Interviewer: The target is a flavoprotein from Evansella: MNNNFQGTIDRFLTAWRNCSLSDLSRFIDESYQAREIRDGEPQDFGYEESIKGWEQAFGFVRENNGEWVVNQISAMELNEDEVMAVLTGTLILNGEIMKTGNLFFETFKKSSDGEWRIVRSYIETGVPMKKLNNILLT
The starting minibinder is: SLEEILEELAEAAGPPARIQIAALEWVLDRFFELEDPEAIENYESNLNWLLDDFERHFGGPEARRLAERFRRELREERRRR

Predicted starting complex, target first:
Amino acid sequence: MNNNFQGTIDRFLTAWRNCSLSDLSRFIDESYQAREIRDGEPQDFGYEESIKGWEQAFGFVRENNGEWVVNQISAMELNEDEVMAVLTGTLILNGEIMKTGNLFFETFKKSSDGEWRIVRSYIETGVPMKKLNNILLT
Amino acid sequence: SLEEILEELAEAAGPPARIQIAALEWVLDRFFELEDPEAIENYESNLNWLLDDFERHFGGPEARRLAERFRRELREERRRR
């Protein structure tokens, strides 16, 4: 695994845990495309909607004194300039971890300025935490 | 079967890809759990969306053949359901 990439994803996860939109948005490429699945329904969206979604999520977490629980499960090189990472994420609210979380397939691409940015996401929501933990044990 | 093709893809891609394939297998399990025809069609599209990234990882003709076989069998399974 490219160490420059690992540093990038570590900083991305730190920004997420800190609810820092200004830091996190720097990792999202302007060409970003995503598909998020909610109750089996796909929703496709781009960069602008992604930024709004992160803003709303971070606002909610701050207002409710929540804590992000986010983990890198794995990363797979697609080519010299692209890596796909599998991430999991959920929340602790009122001292209790949620029973479901999200499974992320995040494609990072190395831009011409040498920085790694997310260009594509596939997101499964409402995944039982038991299933997410089983993927970790693979 | 579709699960067998994913196992063959994992063997072809090697150890770094096994966790990604296991995560993809979870998405495939969702496809098989659905009963609504429109939701099943959506999940065929979802699996193809993910496989696009995985194909760029697969460097050999065997892996490409397996990915194409996966897409074909997925389409046939969706039609049966």
């Amino acid at each position: 695994m490219n160490n420059n990439f690992q540093g990038t994803i570590d900083r991305f996860l730190t920004a997420w845990r800190n609810c820092s939109l200004s830091d996190l948005s720097r990792f999202i490429d302007e060409s970003y495309q995503a598909r998020e699945i909610r109750d089996g329904e796909p929703q496709d969206f781009g960069y602008e909607e992604s930024i709004k979604g992160w803003e709303q999520a971070f606002g909610f977490v701050r207002e409710n004194n929540g804590e992000w629980v986010v983990n890198q499960i794995s990363a797979m090189e697609l080519n010299e300039d692209e890596v796909m990472a599998v991430l999991t994420g959920t929340l602790i609210l009122n001292g209790e971890i949620m029973k479901t979380g999200n499974l992320f397939f995040e494609t990072f691409k190395k831009s011409s300025d040498g920085e790694w940015r997310i260009v594509r996401s596939y997101i499964e929501t409402g995944v039982p935490m038991k299933k997410l933990n089983n993927i970790l044990l693979t | 079967s579709l699960e067998e093709i994913l196992e063959e893809l994992a063997e072809a891609a090697g150890p770094p890809a096994r966790i990604q394939i296991a995560a993809l297998e979870w998405v495939l399990d969702r496809f098989f759990e659905l009963e609504d025809p429109e939701a099943i069609e959506n999940y065929e599209s979802n699996l193809n969306w993910l496989l696009d990234d995985f194909e760029r990882h697969f460097g050999g003709p065997e892996a490409r053949r397996l990915a194409e076989r996966f897409r074909r069998e997925l389409r046939e399974e969706r039609r049966r359901r």

Designer: All structures and binding effects here come from computation, not measurement.

Interviewer: Real talk, is N46F+R56K+H57V on the binder bad news for binding?

Designer: Yes, predicted binding suffers badly. In helix 3, F46 still touches target Y122 but loses asparagine's hydrogen bonds to it and target R35. V57 gives up target M76 and a hydrogen bond to the E77 backbone, while K56 keeps the salt bridge to target E82. The lost hydrogen bonds may be the cost.

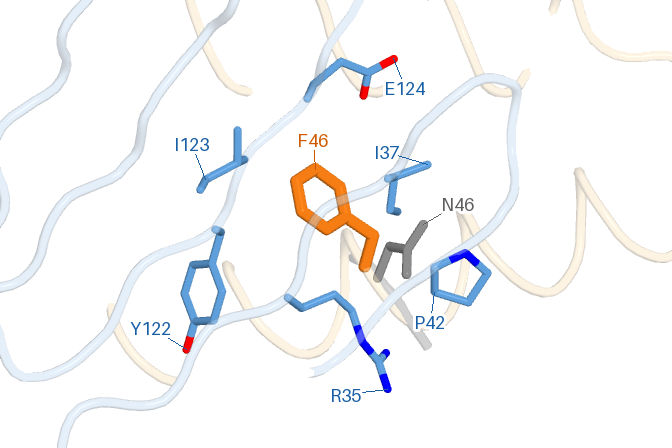
N46F near target R35, I37 and Y122, with the old side chain gray, the new one orange and target residues blue. The close-ups each come from a single predicted structure, whose polar contacts are dashed; the text goes by what most predictions agree on, which may be fewer bonds.

Interviewer: Would I19T+V27A+N42F make the binder better?

Designer: Probably not; it looks far worse, and the model cannot place it reliably. In helix 2, I19 rests against target I73 and S74, and V27 against target F105 and Y122, so shrinking both plausibly removes hydrophobic contact. F42 adds bulk where helix 3 meets target P42.

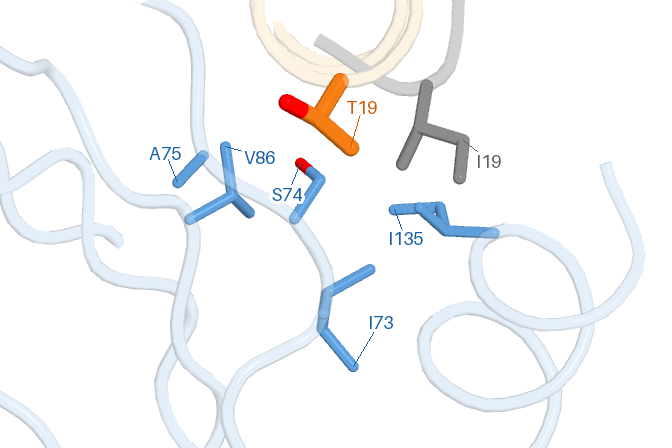
I19T laid onto the earlier pose, near target I73 and S74.

Interviewer: Is Y43L+D52I likely to be harmful to binding?

Designer: Yes, it is predicted to be very harmful, with no dependable pose. In helix 3, Y43 lies against target I37 and G40 and hydrogen-bonds to E124, a bond leucine's side chain cannot make. Binder D52 only grazes target R120, so I suspect the missing tyrosine.

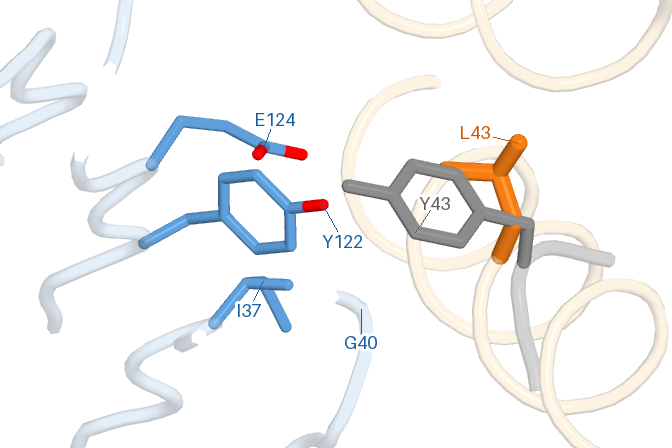
Y43L laid onto the earlier pose, near target I37, G40 and E124.

Interviewer: How does S45E+F54M affect the thermodynamic favourability of binding?

Designer: It is predicted to go down. In helix 3, E45 turns a hydrogen bond with target R35 into a salt bridge, and M54 keeps target M76 and M84 while adding F105. Both look reasonable, so the cost may lie nearby: binder W49 loses its backbone hydrogen bond to target R120, and binder D53 leaves target L78.

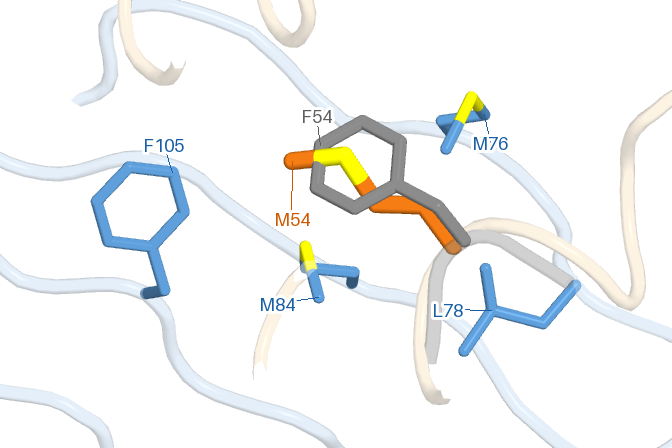
F54M beside target M76, M84 and F105.

Interviewer: Would you expect W49Q+F54W to help this binder engage the target?

Designer: No, I expect it to hinder engagement greatly. W49's broad ring covers target A34, R35, R120 and Y122, whereas glutamine reaches only R120. W54, though larger than phenylalanine, keeps target M76 but loses M84. Either loss could matter.

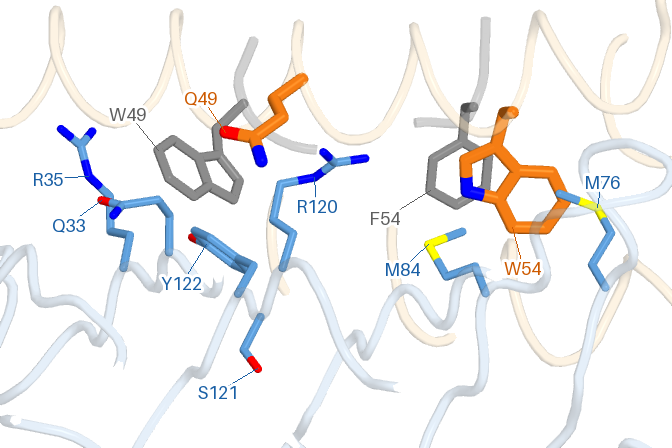
W49Q+F54W with target R35, M76, M84, R120 and Y122.

Interviewer: Is P16S+N46Y+W49Y bad news for binding?

Designer: Yes, computed binding suffers heavily, and the pose is uncertain. P16, in helix 2, hardly meets target A75. More likely, Y46 is too bulky to preserve the hydrogen bonds to target R35 and Y122, or Y49 covers that surface less well.

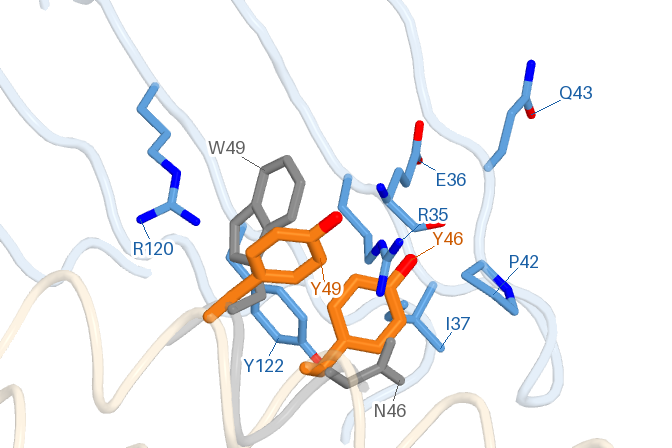
N46Y+W49Y laid onto the earlier pose, near target R35, R120 and Y122.

Interviewer: Would S45G+D52Q make the binder better?

Designer: Probably not; the prediction is far worse. G45 hydrogen-bonds to target R35 through its backbone, and Q52 makes no lasting contact. Binder W49 and H57 lose their hydrogen bonds to target R120 and E77, perhaps because flexible glycine loosens helix 3.

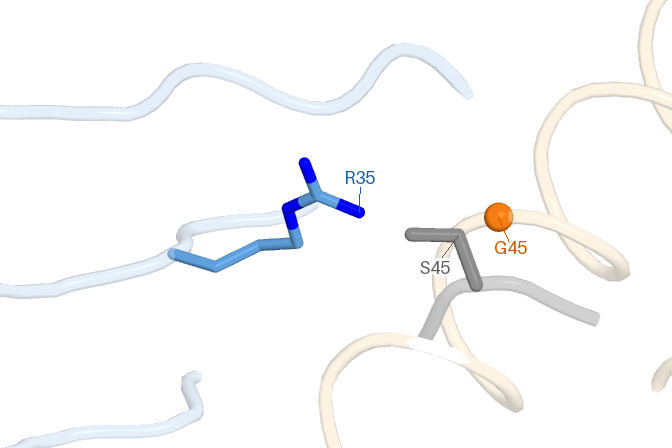
S45G beside target R35.

Interviewer: Is I19V+L24F+V27E likely to harm binding?

Designer: Yes, the model suggests harm. The pose shifts: V19 moves to target M76 and M84, F24 finds no steady partner, and binder Q20 loses its hydrogen bond to target S74. E27 hydrogen-bonds to target Y122 but leaves F105, and its charge probably repels nearby target E124.

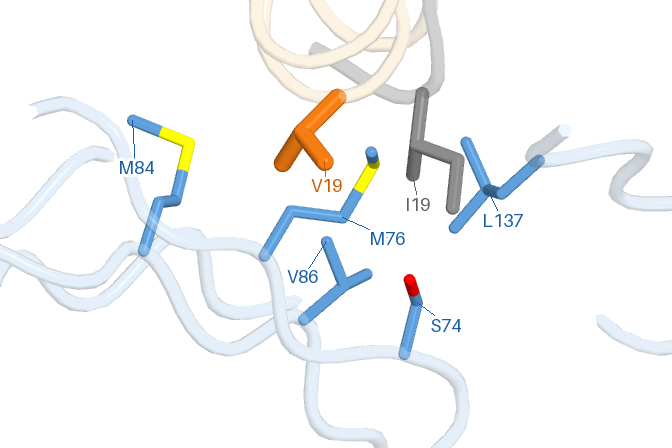
I19V near target S74, M76 and M84, with the old binder laid onto the new pose.

Interviewer: What does A23N+N46D+D53S do to the thermodynamic favourability of binding?

Designer: It drops sharply in the prediction, leaving no trustworthy pose. N23 puts a polar group where alanine meets hydrophobic target F105 and I135. D46 cannot donate side-chain hydrogen bonds as asparagine does, and S53 cannot form aspartate's salt bridge with target R120. Any of these could contribute.

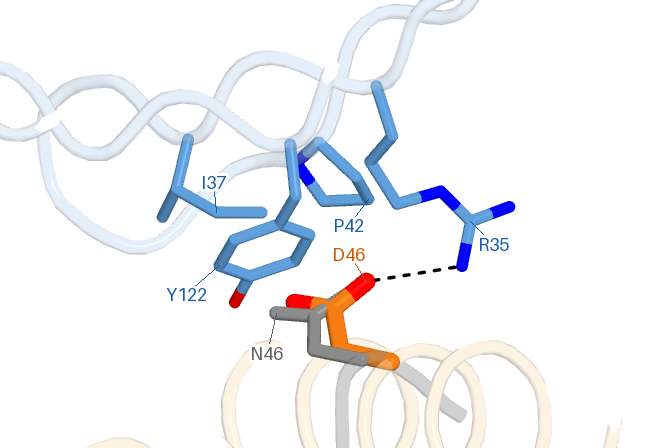
N46D with target R35, I37 and Y122.

Interviewer: Would you expect A17Q+R18P to help engagement?

Designer: No, expected engagement is far poorer, with no clear placement. A17 sits against target M76, where glutamine may not fit. R18 only brushes target T138, but proline there could distort helix 2.

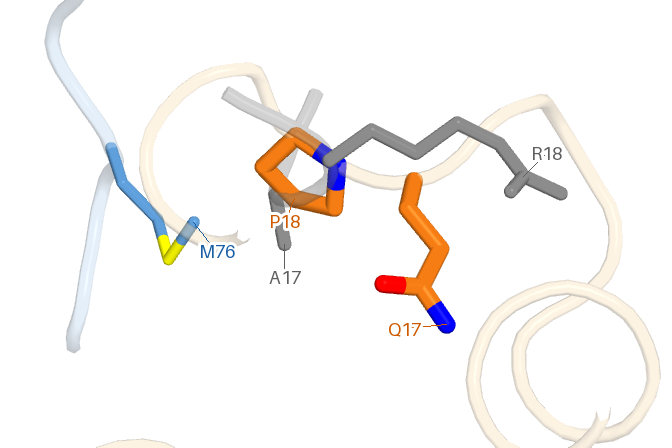
A17Q+R18P near target M76.

Interviewer: Real talk, is I19K+W26I+S45R bad news for binding?

Designer: No, good news: predicted binding rises greatly, and this becomes the baseline. K19 keeps target I73 and hydrogen-bonds to the backbone of I135, L136 and T138, where a helix end plausibly offers carbonyls to lysine. I26 trades target E124 for hydrophobic L103 and I135, while binder R30 gains a salt bridge to E124. R45 has no stable contact, so the helix 2 edits seem the likelier contributors, though neither is isolated.

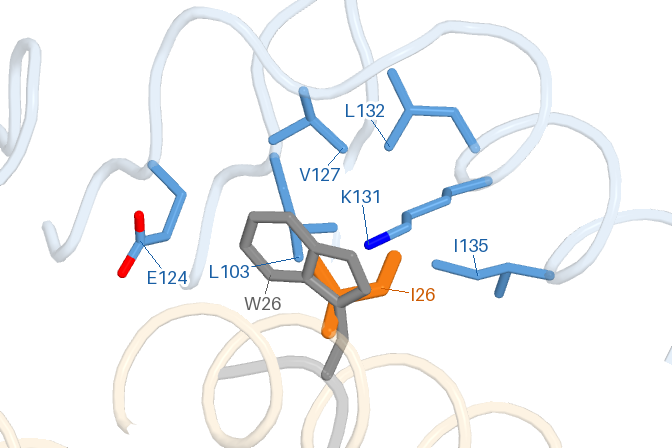
W26I among target L103, E124, V127, K131 and I135.

Interviewer: Would E38R+W49F+A67V make the binder better?

Designer: Probably not; it is modelled as far worse. Positions 38 in helix 3 and 67 in helix 4 make no regular contact. F49 settles against target A34, R35 and R120 through Y122, whereas W49 has no steady contact in this baseline. Binder K19 loses its hydrogen bond to target I135, and binder I26 leaves target V127, but the contacts don't clearly explain so large a drop.

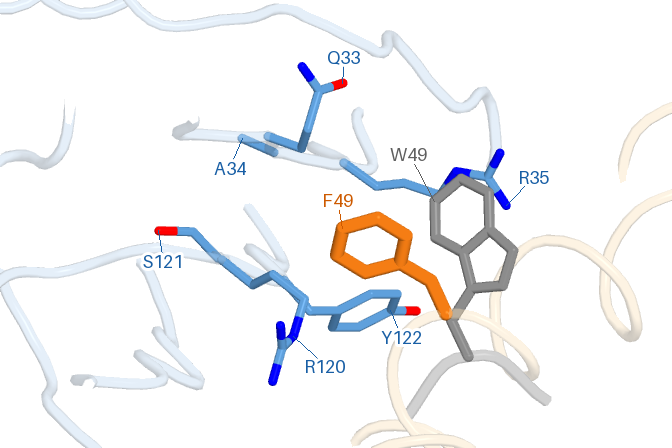
W49F near target R35, R120 and Y122, with the old binder laid onto the new pose.

Interviewer: Is Q20L+I26W+H57Y likely to be harmful?

Designer: Yes, likely very harmful to predicted binding, and the pose is unresolved. L20 cannot make glutamine's hydrogen bond to target S74. W26 restores bulk where isoleucine fits against target L103 and I135, and Y57 may disrupt histidine's hydrogen bond to the target E77 backbone.

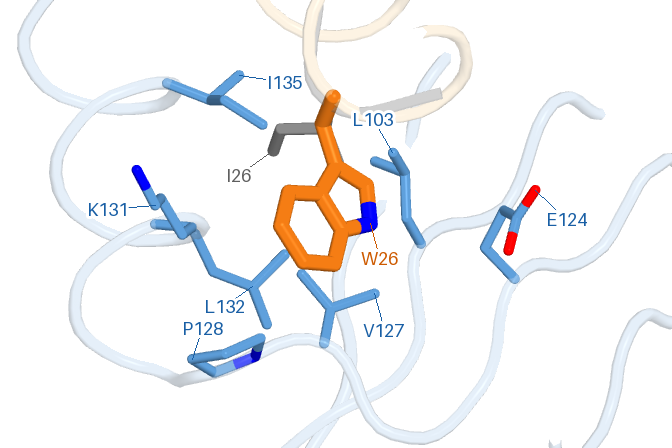
I26W among target L103, V127, K131 and I135.

Interviewer: How is the thermodynamic favourability of binding affected by Q20P+F54M?

Designer: It goes up in the model, so both edits join the baseline. P20 gives up the hydrogen bond to target S74 but nestles against S74, M76 and V86, a largely nonpolar patch. M54 extends from target M76 to M84 and F105. Since F54M fares worse alongside S45E, either proline drives the gain or methionine's value depends on context.

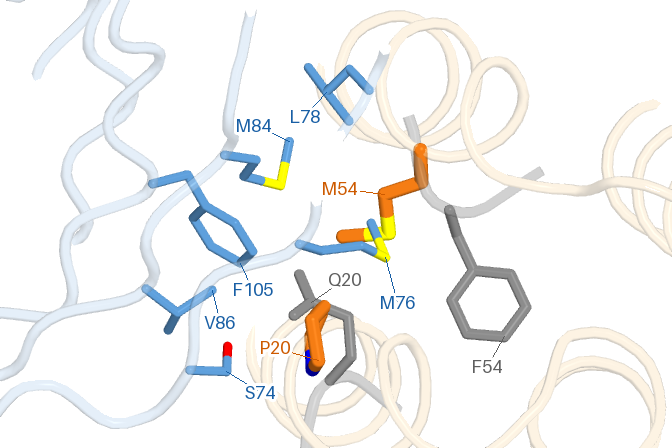
Q20P+F54M with target S74, M76, M84, V86 and F105.

Interviewer: Would you expect N46S+L50I to help the binder engage?

Designer: Yes, it is predicted to help, and both edits carry forward. S46 loses the hydrogen bond to target Y122 but keeps the one to R35. I50, like leucine, contacts target F105 and Y122. Binder N42 gains target R35, G40 and P42, suggesting that helix 3 seats better.

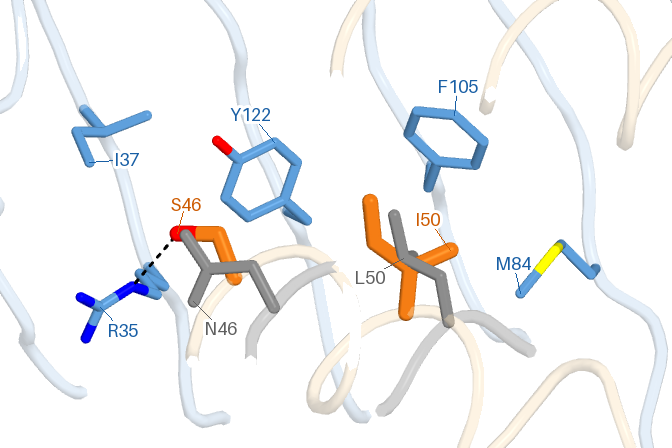
N46S+L50I with target R35, F105 and Y122.

Interviewer: Is A23W+N42S bad news for binding?

Designer: Yes, modelled binding suffers severely. W23 reaches new target residues, including I73, V86 and L132, but leaves F105. It may crowd out binder K19, which loses target I73 and its hydrogen bond to L136. S42 also forfeits the hydrogen bonds to target R35 and G40.

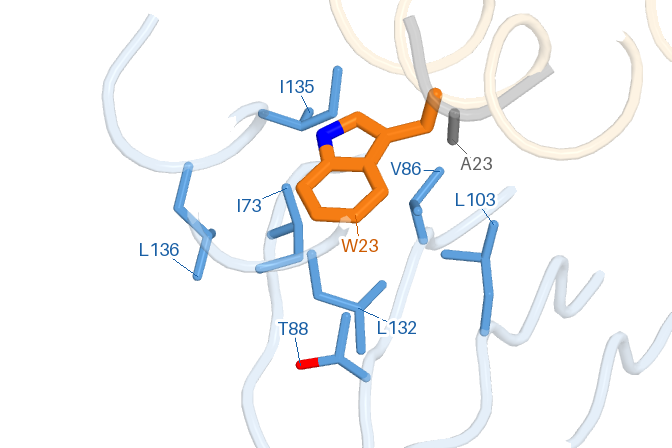
A23W among target I73, V86, L103, L132 and I135.

Interviewer: Which design comes out best overall?

Designer: The one carrying I19K+Q20P+W26I+S45R+N46S+L50I+F54M, predicted to bind far better than the start, with a confidently modelled interface: SLEEILEELAEAAGPPARKPIAALEIVLDRFFELEDPEAIENYERSLNWILDDMERHFGGPEARRLAERFRRELREERRRR

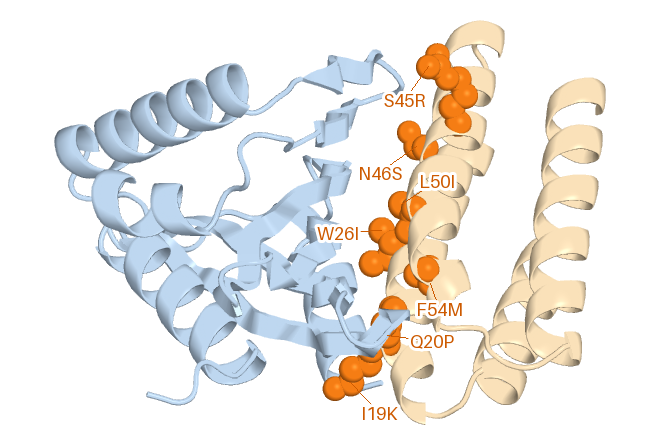
The final complex, with the target pale blue, the binder pale orange and side chains that differ from the start as orange spheres.

Interviewer: What does this target want from a binder?

Designer: The predictions favor two helices combining snug hydrophobic contact with polar anchors, though grouped edits make each preference an inference. In helix 2, they favor lysine at 19 for the target backbone near L136, and arginine at 30 for target E124. Compact nonpolar residues at 20, 23, 26 and 27 cover target M76, V86, L103, F105 and I135.

In helix 3, they favor asparagine at 42 and a small, neutral hydrogen-bonding residue at 46 for target R35, tyrosine at 43 for target E124, and tryptophan at 49 over target R35 and Y122. Isoleucine at 50 and methionine at 54 continue the hydrophobic face, aspartate at 53 pairs with target R120, and histidine at 57 holds the target E77 backbone.

They disfavor large aromatics at binder positions 23, 26 and 46, an acid at 27, and helix breakers at 18 or 45, even though proline fits at 20.